The site on this antibiotic biosynthesis monooxygenase from Alphaproteobacteria posed a problem of mixed chemistry: a binder had to cover small nonpolar groups while accommodating the charged and polar side chains around them. The starting binder was an antibody Fv. Nothing here was made or assayed, and all structures and outcomes are computed.

Target sequence: MIIVNGKIETGTAEDIERVSAALRARMERTRQEPGCIDYSFAIEVGAPNVMHVLEKWESEDALNTHLQVPDEAFSQAIATANVKSASIIAYTATGERVLR

Starting Fv: VH: QVQLTESGPGLVAPSQSLSITCTVSGFSLTDYFVHWVRQPPGKGLEWLVVIYQIGKAYYNSALKSRLSISKDNSKSQVFLKMNSLQTDDTAMYYCARGNTMEYWGQGTTLTVSS VL: DIELTQSPATLSVTPGDSVSLSCRASQSVRNKLHWYQQKSHESPRLLIKYASELASGIPSRFSGSGSGTDFTLSINSVETEDFGMYFCQQALFTKFTFGGGTKLEIK

Backbone model:
């Protein structure tokens, strides 16, 4: 199982708002890919120009397949978001347990 | 109008290999997943394989050693190959489109008999 | 691989009865569970997608509920054309799975 944590900083909160429809469409499409267990964008509390992407994939192979699927509409939209920094890291998880 | 049509040899001897074809119309294989599903007589549905629009495939684990899938986007055809046929491979074979399998072909019967 | 267990294997009912069919997954499939109807000598037909969303052209007497591991297909006031096989199917993982099916038959 693969967990992906991304942190993306834009110039302003309005940069994220401007692309929010594209982010929603990206989530809807990606959640339909086989092996996509979770996929979400979230705004950081107290930092409205910072967003996180939280992903869970069945396997590294499922994630790699996803990364090869083109999404021109999303790529074009994100190019307008004035991204200042981005850090997206995948982690291999050996299990999970329910805490709540 | 979306349509899928399966075709195959109908009757095959045990231990032989075969190819079954799904011909599609009303959509492009560059845009959709296509599945193969079989149903032995009087039994339930068994998922076999999916091929992604980019050509990546995932197989039923129990059958992976005997199955392969390929496609020709320009001919709108998906090919299922199956090796080492046995009598319990006798079934109706369907192709279906998409994440929710909302479009199915009519199926083609494969009988494996001496 | 994910196992889907459907129960009961057979339901014998009179037209007009309301029924529920169960599908249980060996691990969470979130809402990526679909329901199909198959009448004799026909291809499967999508009834419910994403656990609860009615497919196009399906009568409102059909409904779906559940998430995670426990799912239910409900038919309110069974009609004579509803007799046949019902299958659940998970689409969360790269390897798809069908349940064993429930036969809905006339009593």
């Amino acid at each position: 199982m693969i967990i992906v944590n991304g942190k993306i900083e834009t110039g302003t909160a309005e940069d994220i708002e401007r692309v929010s429809a594209a982010l929603r469409a990206r989530m809807e499409r990606t959640r339909q890919e086989p092996g996509c267990i979770d996929y979400s964008f979230a705004i950081e509390v107290g930092a409205p120009n910072v967003m996180h992407v939280l992903e869970k994939w069945e396997s590294e192979d499922a994630l790699n397949t996803h990364l090869q699927v083109p999404d021109e509409a999303f790529s074009q939209a994100i190019a307008t978001a004035n991204v200042k920094s981005a850090s997206i890291i995948a982690y291999t998880a050996t299990g999970e347990r329910v805490l709540r | 109008q979306v349509q899928l049509t399966e075709s195959g040899p109908g009757l095959v001897a045990p231990s032989q290999s075969l190819s079954i074809t799904c011909t599609v119309s009303g959509f492009s294989l560059t845009d959709y997943f296509v599945h193969w599903v079989r149903q032995p007589p009087g039994k339930g549905l068994e998922w076999l394989v999916v091929i992604y629009q980019i050509g990546k495939a995932y197989y039923n684990s129990a059958l992976k050693s005997r199955l392969s899938i390929s496609k020709d986007n320009s001919k709108s055809q998906v090919f299922l190959k199956m090796n080492s046929l046995q009598t319990d491979d006798t079934a109706m074979y369907y192709c279906a489109r998409g994440n929710t399998m909302e479009y199915w072909g009519q199926g083609t019967t494969l009988t494996v008999s001496s | 691989d994910i196992e889907l267990t459907q129960s009961p294997a057979t339901l014998s009912v009179t037209p007009g009865d309301s029924v529920s069919l169960s599908c249980r997954a060996s691990q969470s499939v979130r809402n990526k569970l679909h329901w199909y109807q198959q009448k004799s000598h026909e291809s499967p037909r999508l009834l419910i997608k994403y656990a609860s969303e009615l497919a196009s052209g399906i009568p409102s007497r059909f409904s779906g509920s559940g998430s995670g591991t426990d799912f239910t297909l409900s038919i309110n006031s069974v009609e004579t054309e509803d007799f046949g096989m019902y299958f659940c199917q998970q689409a969360l993982f790269t390897k798809f799975t069908f349940g064993g099916g429930t036969k809905l038959e006339i009593k």

Numbering runs sequentially along each chain. Binder residues are marked VH or VL, and unmarked residues belong to the target. Each variant was built on, and compared with, the best design so far, called the baseline.

## Variant 1: VL 93 and 96

Changing VL phenylalanine 93 to tyrosine and VL phenylalanine 96 to leucine left computed binding about level, and the baseline stayed. In CDR-L3, VL Tyr93 lay against Ile37 and Glu58 as phenylalanine had. VL Leu96 lost the old ring's contact with Pro34, which suggested that this contact was dispensable.

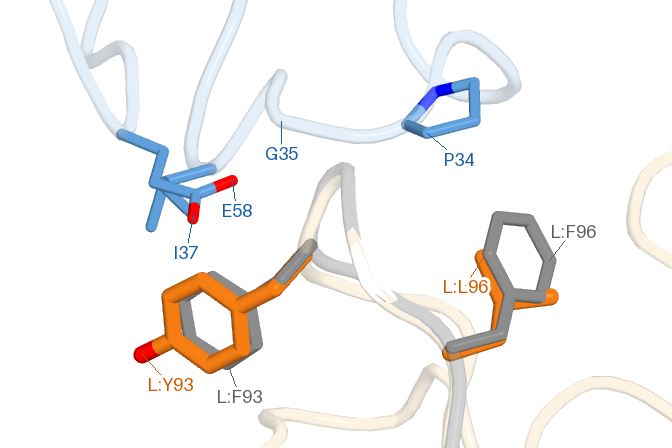
VL phenylalanine 93 to tyrosine and VL phenylalanine 96 to leucine near Pro34, Ile37 and Glu58, with old side chains gray, new ones orange and target residues blue. These views use one predicted model apiece and draw its polar contacts as dashes; the text follows the consensus of the predictions, so the two can differ.

## Variant 2: VH 58 and VL 92

VH tyrosine 58 to threonine, with VL leucine 92 to tyrosine, ranked far lower and was dropped. VH Tyr58 had hydrogen-bonded to Asp61 and Thr65, a reach threonine probably could not match. VL Leu92 had rested on Ile37, its backbone bonded to Gly35. No reliable pose emerged to show the new contacts.

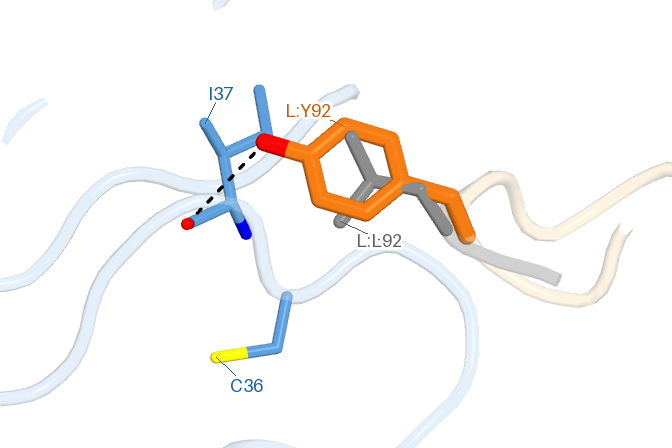
VL leucine 92 to tyrosine beside Cys36 and Ile37.

## Variant 3: VH 33 and VL 92

Computed binding went down with VH phenylalanine 33 to asparagine and VL leucine 92 to histidine, so neither was kept. The pose was uncertain, but both edits put polar groups where hydrophobic ones had covered Pro34 and Ile37. Those side chains offer no hydrogen bonds to repay the loss of water.

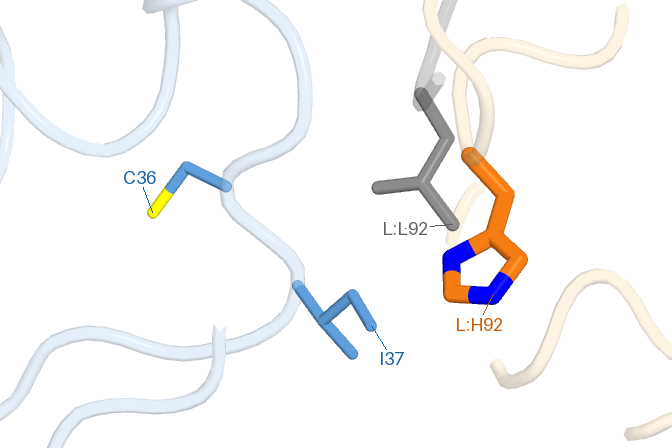
VL leucine 92 to histidine beside Cys36 and Ile37.

## Variant 4: VL 32 and 94

VL lysine 32 to glutamine and VL threonine 94 to lysine were predicted to weaken binding greatly and were discarded. VL Lys32 had bonded to the Arg31 backbone, while VL Thr94 had touched Pro34 and hydrogen-bonded to Glu58. Lysine's charge might seem to suit Glu58, but its length may not have fitted. The model could not place this variant with confidence.

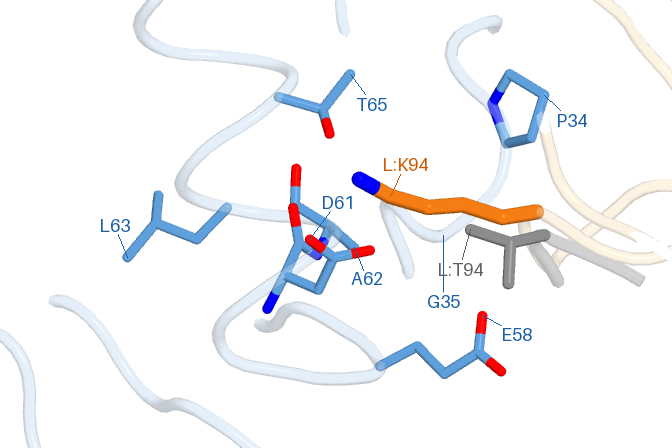
VL threonine 94 to lysine, laid onto the baseline pose near Pro34, Glu58 and Asp61.

## Variant 5: VH 33 and VL 92

The pairing of VH phenylalanine 33 to tryptophan with VL leucine 92 to phenylalanine ranked much lower, leaving the baseline in place. Both edits kept hydrophobic character but added bulk, opposite Pro34 and Ile37 respectively. Crowding was plausible, though there was no dependable pose to confirm it.

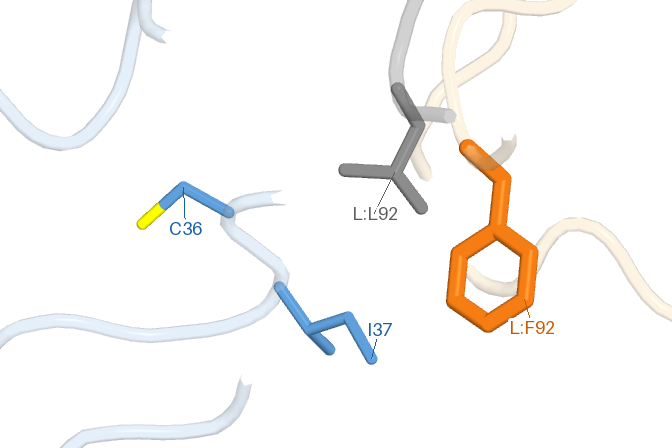
VL leucine 92 to phenylalanine beside Cys36 and Ile37.

## Variant 6: VH 53 and VL 94

VH glutamine 53 to leucine plus VL threonine 94 to tyrosine was expected to reduce affinity sharply and was set aside. VH Gln53 had only grazed Val69, whereas VL Thr94 had bonded to Glu58 through both backbone and side chain. A large ring may have disrupted that close approach, but the binding geometry was unresolved.

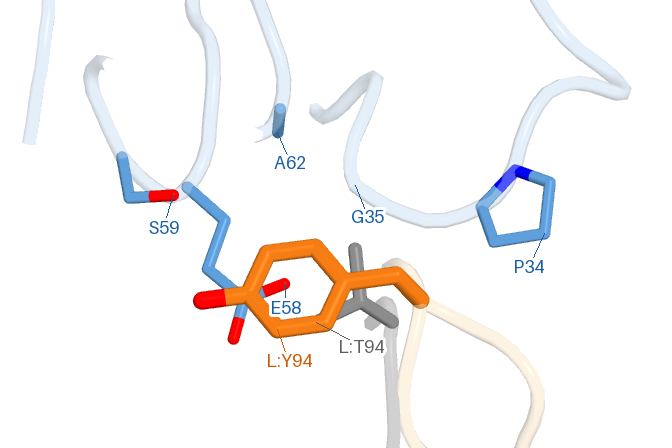
VL threonine 94 to tyrosine, overlaid on the baseline pose near Pro34, Glu58 and Ala62.

## Variant 7: VL 30 and 92

With VL arginine 30 to tyrosine and VL leucine 92 to valine, computed binding went down steeply, and the baseline held. Tyrosine removed a like charge near Lys56, but also the charge needed for the salt bridge to Asp38. The shorter valine may have reached Ile37 poorly. Without a trustworthy pose, both explanations remained tentative.

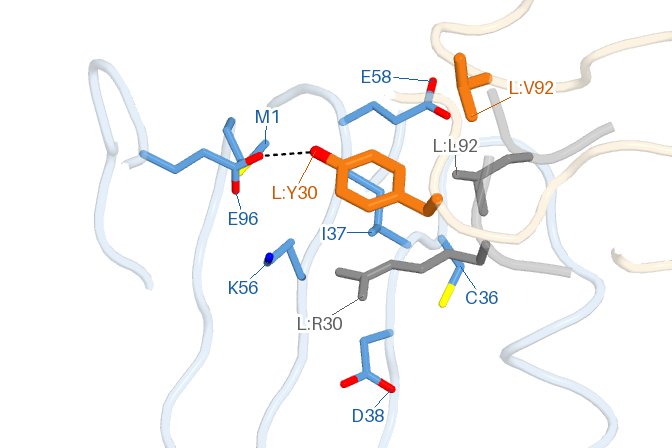
VL arginine 30 to tyrosine and VL leucine 92 to valine near Ile37, Asp38 and Lys56.

## Variant 8: VH 52 and VL 94

VH tyrosine 52 to tryptophan and VL threonine 94 to serine were predicted to stabilize the complex and entered the baseline. In CDR-H2, VH Trp52 gave up tyrosine's hydrogen bond to the Pro34 backbone but extended its packing from Pro34 and Thr65 to Glu33 and Val69. VL Ser94 lost threonine's packing yet kept the bonds to Glu58. The broader indole surface was a likely contributor, although the edits were not separated.

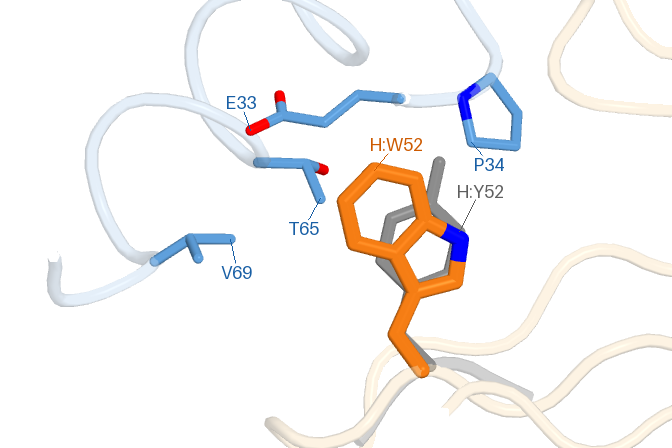
VH tyrosine 52 to tryptophan among Glu33, Pro34, Thr65 and Val69.

## Variant 9: VH 33 and VL 96

Computed binding went up with VH phenylalanine 33 to valine and VL phenylalanine 96 to leucine, and both were carried forward. VH Val33 still touched Pro34, while VL Leu96 had no stable contact. The pose shifted, bringing VH Asp31 against Arg29 and VH Tyr32 against Arg29 and Gln32. Losses included the VH Tyr58 bond to Thr65 and the VL Arg30 salt bridge to Asp38. Removing bulk around Pro34 may have let CDR-H1 settle closer.

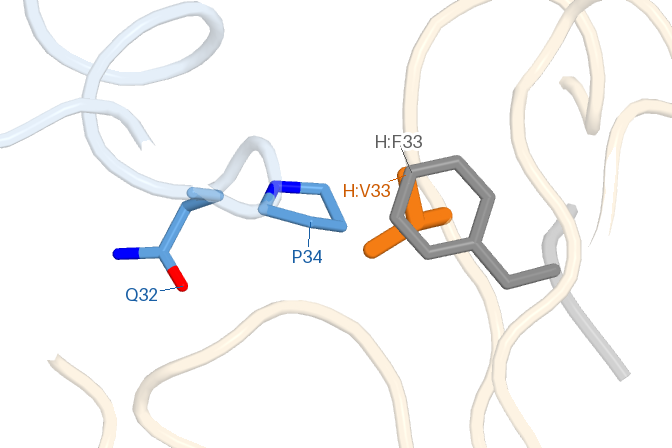
VH phenylalanine 33 to valine near Gln32 and Pro34.

## Variant 10: VH 32 and 33

VH tyrosine 32 to aspartate and VH valine 33 to aspartate were predicted to destabilize the complex severely and were not adopted. VH Tyr32 had bonded to Glu28 and packed along Glu28, Arg29 and Gln32, and VH Val33 had covered Pro34. Neither aspartate held a contact, and polar bonds gained elsewhere did not compensate. Short carboxylates were probably poor substitutes for packing surface, particularly near Glu28.

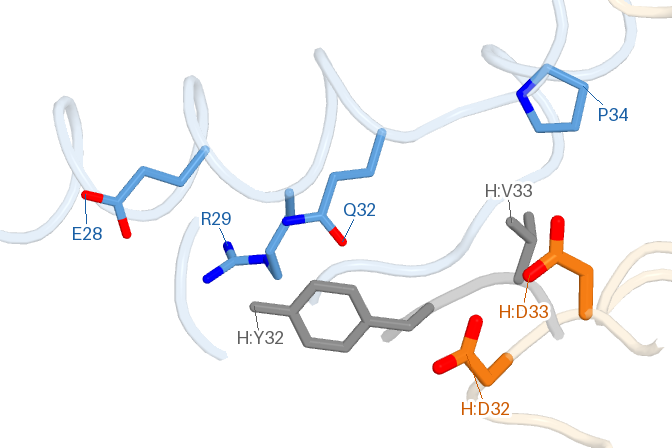
VH tyrosine 32 to aspartate and VH valine 33 to aspartate near Glu28, Arg29, Gln32 and Pro34.

## Variant 11: VL 91 and 93

VL alanine 91 to serine, combined with VL phenylalanine 93 to arginine, ranked higher and became the baseline. VL Arg93 kept the packing against Glu58 and added a salt bridge, as its long, positively tipped chain allows. Neither residue at VL 91 steadily touched the target. Elsewhere, VL Lys32 paired with Asp38 and VL Ser94 met Pro34. Better charge matching was the likeliest explanation.

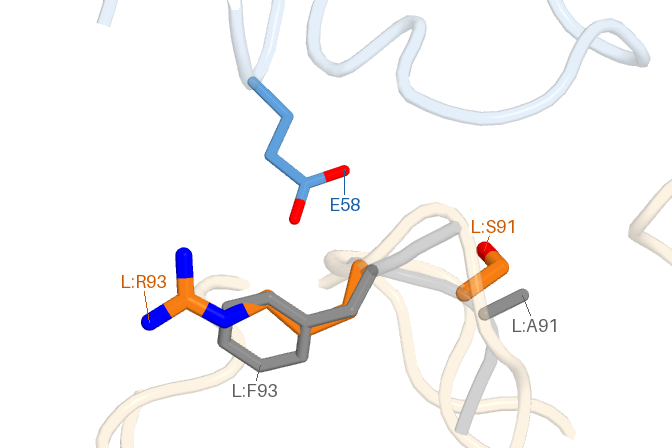
VL phenylalanine 93 to arginine and VL alanine 91 to serine, shown with Glu58.

## Variant 12: VH 32 and 56

A large drop in computed binding followed VH tyrosine 32 to tryptophan and VH lysine 56 to leucine, and the baseline stood. VH Tyr32 had leaned on Arg29. VH Lys56 had made a salt bridge to Asp61 and a hydrogen bond to Thr65, neither of which leucine can form. That loss may have mattered, but the variant had no credible pose.

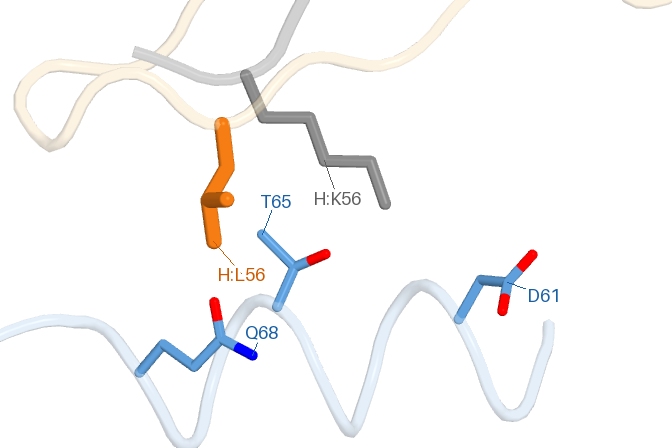
VH lysine 56 to leucine near Asp61, Thr65 and Gln68.

## Variant 13: VH 31 and 54

VH aspartate 31 to glutamine and VH isoleucine 54 to aspartate ranked far lower and were left behind. VH Asp31 had touched Arg29, and VH Ile54 had nestled against Thr65, Gln68 and Val69. Burying a charge on that uncharged patch would probably be costly, though the new arrangement could not be modelled reliably.

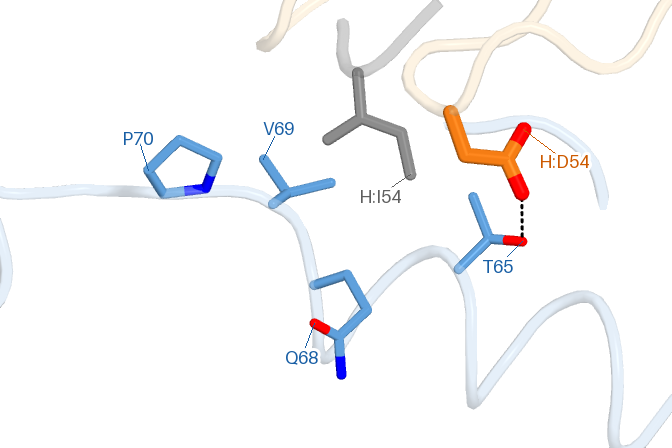
VH isoleucine 54 to aspartate near Thr65, Gln68 and Val69.

## Variant 14: VH 31 and 99

VH aspartate 31 to isoleucine and VH asparagine 99 to threonine were expected to enhance affinity and joined the baseline. Aspartate had packed on Arg29 without a salt bridge, and VH Ile31 perhaps suited the arginine's hydrocarbon stem better. In CDR-H3, VH Thr99 kept the backbone bonds and packing with Gln32, while its side-chain hydrogen bond went to the backbone of Gln32 instead of Glu33. Either edit could have supplied the gain.

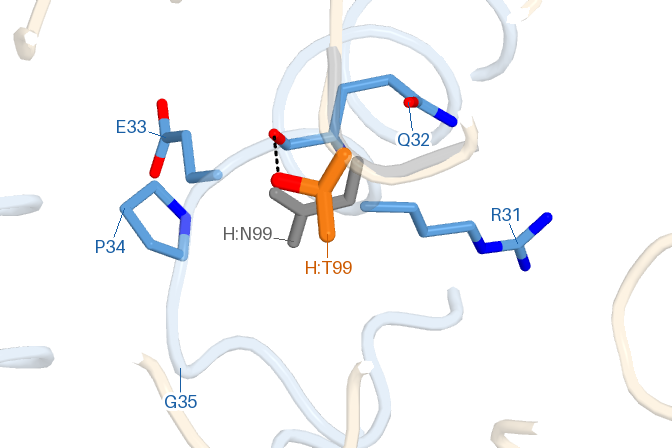
VH asparagine 99 to threonine beside Gln32, Glu33 and Pro34.

## Variant 15: VH 98 and VL 50

VH glycine 98 to threonine and VL tyrosine 50 to tryptophan were predicted to weaken binding, so the baseline remained. VH Thr98 pressed on Gln32, which glycine had only brushed, and VL Trp50 stayed as marginal to Arg31 and Gln32 as tyrosine. Meanwhile VH Ile31 left Arg29, and the bonds from VH Gln53 to Glu33 and VH Lys56 to Thr65 disappeared. The added bulk may have nudged VH out of position.

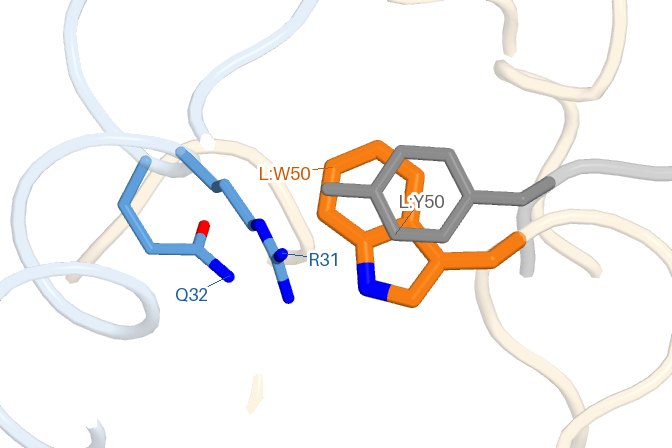
VL tyrosine 50 to tryptophan near Arg31 and Gln32.

## Variant 16: VH 31 and VL 94

The variant carrying VH isoleucine 31 to leucine and VL serine 94 to glutamine ranked lower and was not retained. VH Leu31 still packed on Arg29. VL Gln94 reached Asp61 and Ala62 but gave up serine's bonds to Glu58, and the VL Lys32 salt bridge to Asp38 also went. The new contacts apparently did not repay these losses.

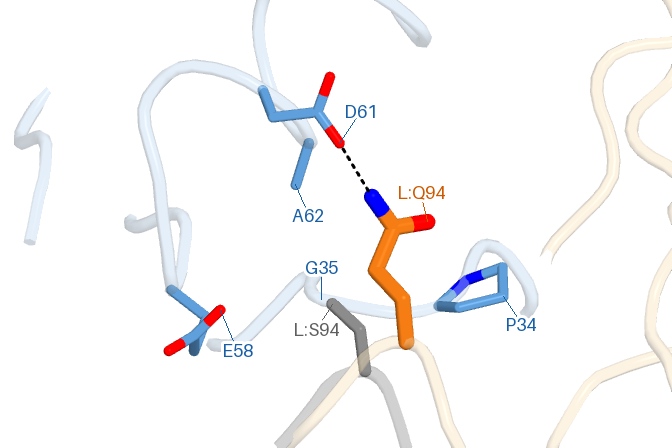
VL serine 94 to glutamine near Glu58, Asp61 and Ala62.

## Variant 17: VH 32 and VL 94

Computed binding went far down with VH tyrosine 32 to threonine and VL serine 94 to tryptophan, and the baseline was kept. Threonine removed the ring that had lain on Arg29, and tryptophan replaced the hydroxyl bonded to Glu58. No pose was convincing, but the result matched the other variants with large residues at VL 94.

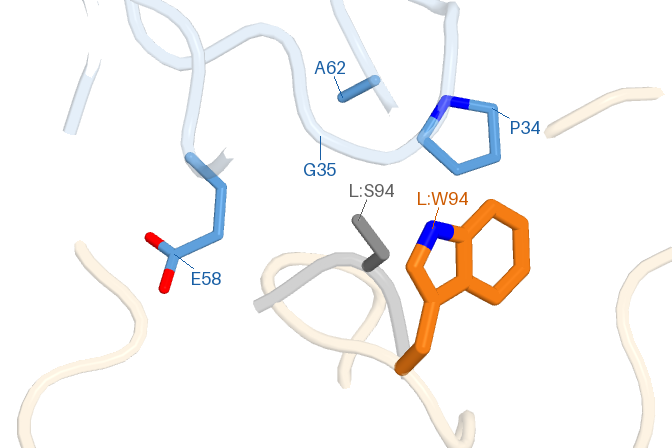
VL serine 94 to tryptophan near Pro34, Glu58 and Ala62.

## Variant 18: VH 52 and 98

VH tryptophan 52 to arginine and VH glycine 98 to serine were expected to reduce affinity greatly and were rejected. VH Arg52 formed a salt bridge with Glu33 and bonded to the Pro34 and Ala62 backbones, but lost tryptophan's packing on Glu33, Ala62, His66 and Val69. Exposed polar bonds, which compete with water, may have been worth less than that surface. VH Ser98 also pressed on Gln32, and the distant contacts lost in variant 15 vanished again, so either edit could have contributed.

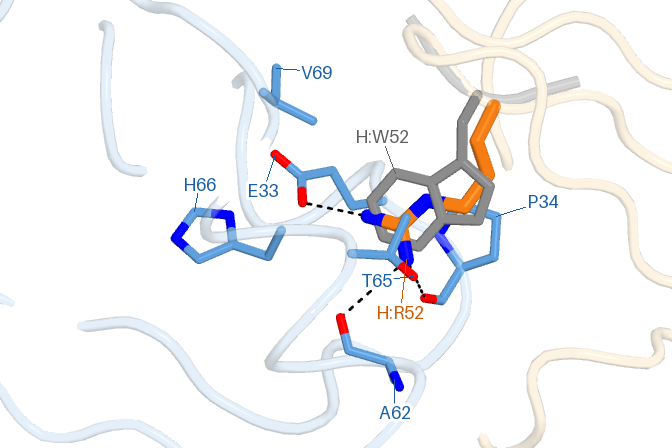
VH tryptophan 52 to arginine among Glu33, Pro34, Ala62, Thr65, His66 and Val69.

## The final design

Variant 14 was the best overall, ranking far higher than the start with a confidently predicted interface. It carried VH Ile31, Val33, Trp52 and Thr99, and VL Ser91, Arg93, Ser94 and Leu96.

Final Fv: VH: QVQLTESGPGLVAPSQSLSITCTVSGFSLTIYVVHWVRQPPGKGLEWLVVIWQIGKAYYNSALKSRLSISKDNSKSQVFLKMNSLQTDDTAMYYCARGTTMEYWGQGTTLTVSS VL: DIELTQSPATLSVTPGDSVSLSCRASQSVRNKLHWYQQKSHESPRLLIKYASELASGIPSRFSGSGSGTDFTLSINSVETEDFGMYFCQQSLRSKLTFGGGTKLEIK

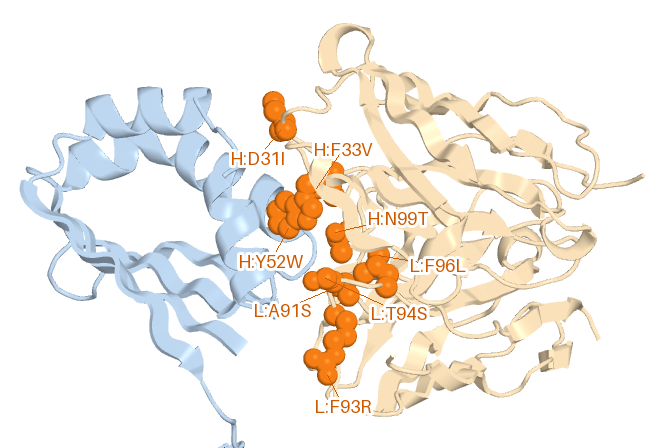
The final complex, with the target pale blue, the binder pale orange and side chains that differ from the start as orange spheres.

## What the predictions favored

Because edits came in pairs, preferences at single positions remained inferences. The predictions favored nonpolar cover around Pro34 and Val69: a broad ring at VH 52, a compact residue at VH 33 and isoleucine at VH 54. Arg29 was met by VH Ile31 and Tyr32, Ile37 by VL Leu92, and Gln32 by hydrogen bonds from VH Thr99 and Thr100.

Around that core, the models favored positive side chains facing acids: VH Lys56 at Asp61, VL Arg93 at Glu58, and VL Arg30 and Lys32 at Asp38. Hydroxyls served at VH 58, bonding to Asp61, and on a small residue at VL 94, bonding to Glu58. The changes to avoid, on these predictions, were bulk at VL 94 or VH 98, replacement of VL Leu92 or VH Tyr32, and charges in place of the packing residues at VH 33, 52 and 54.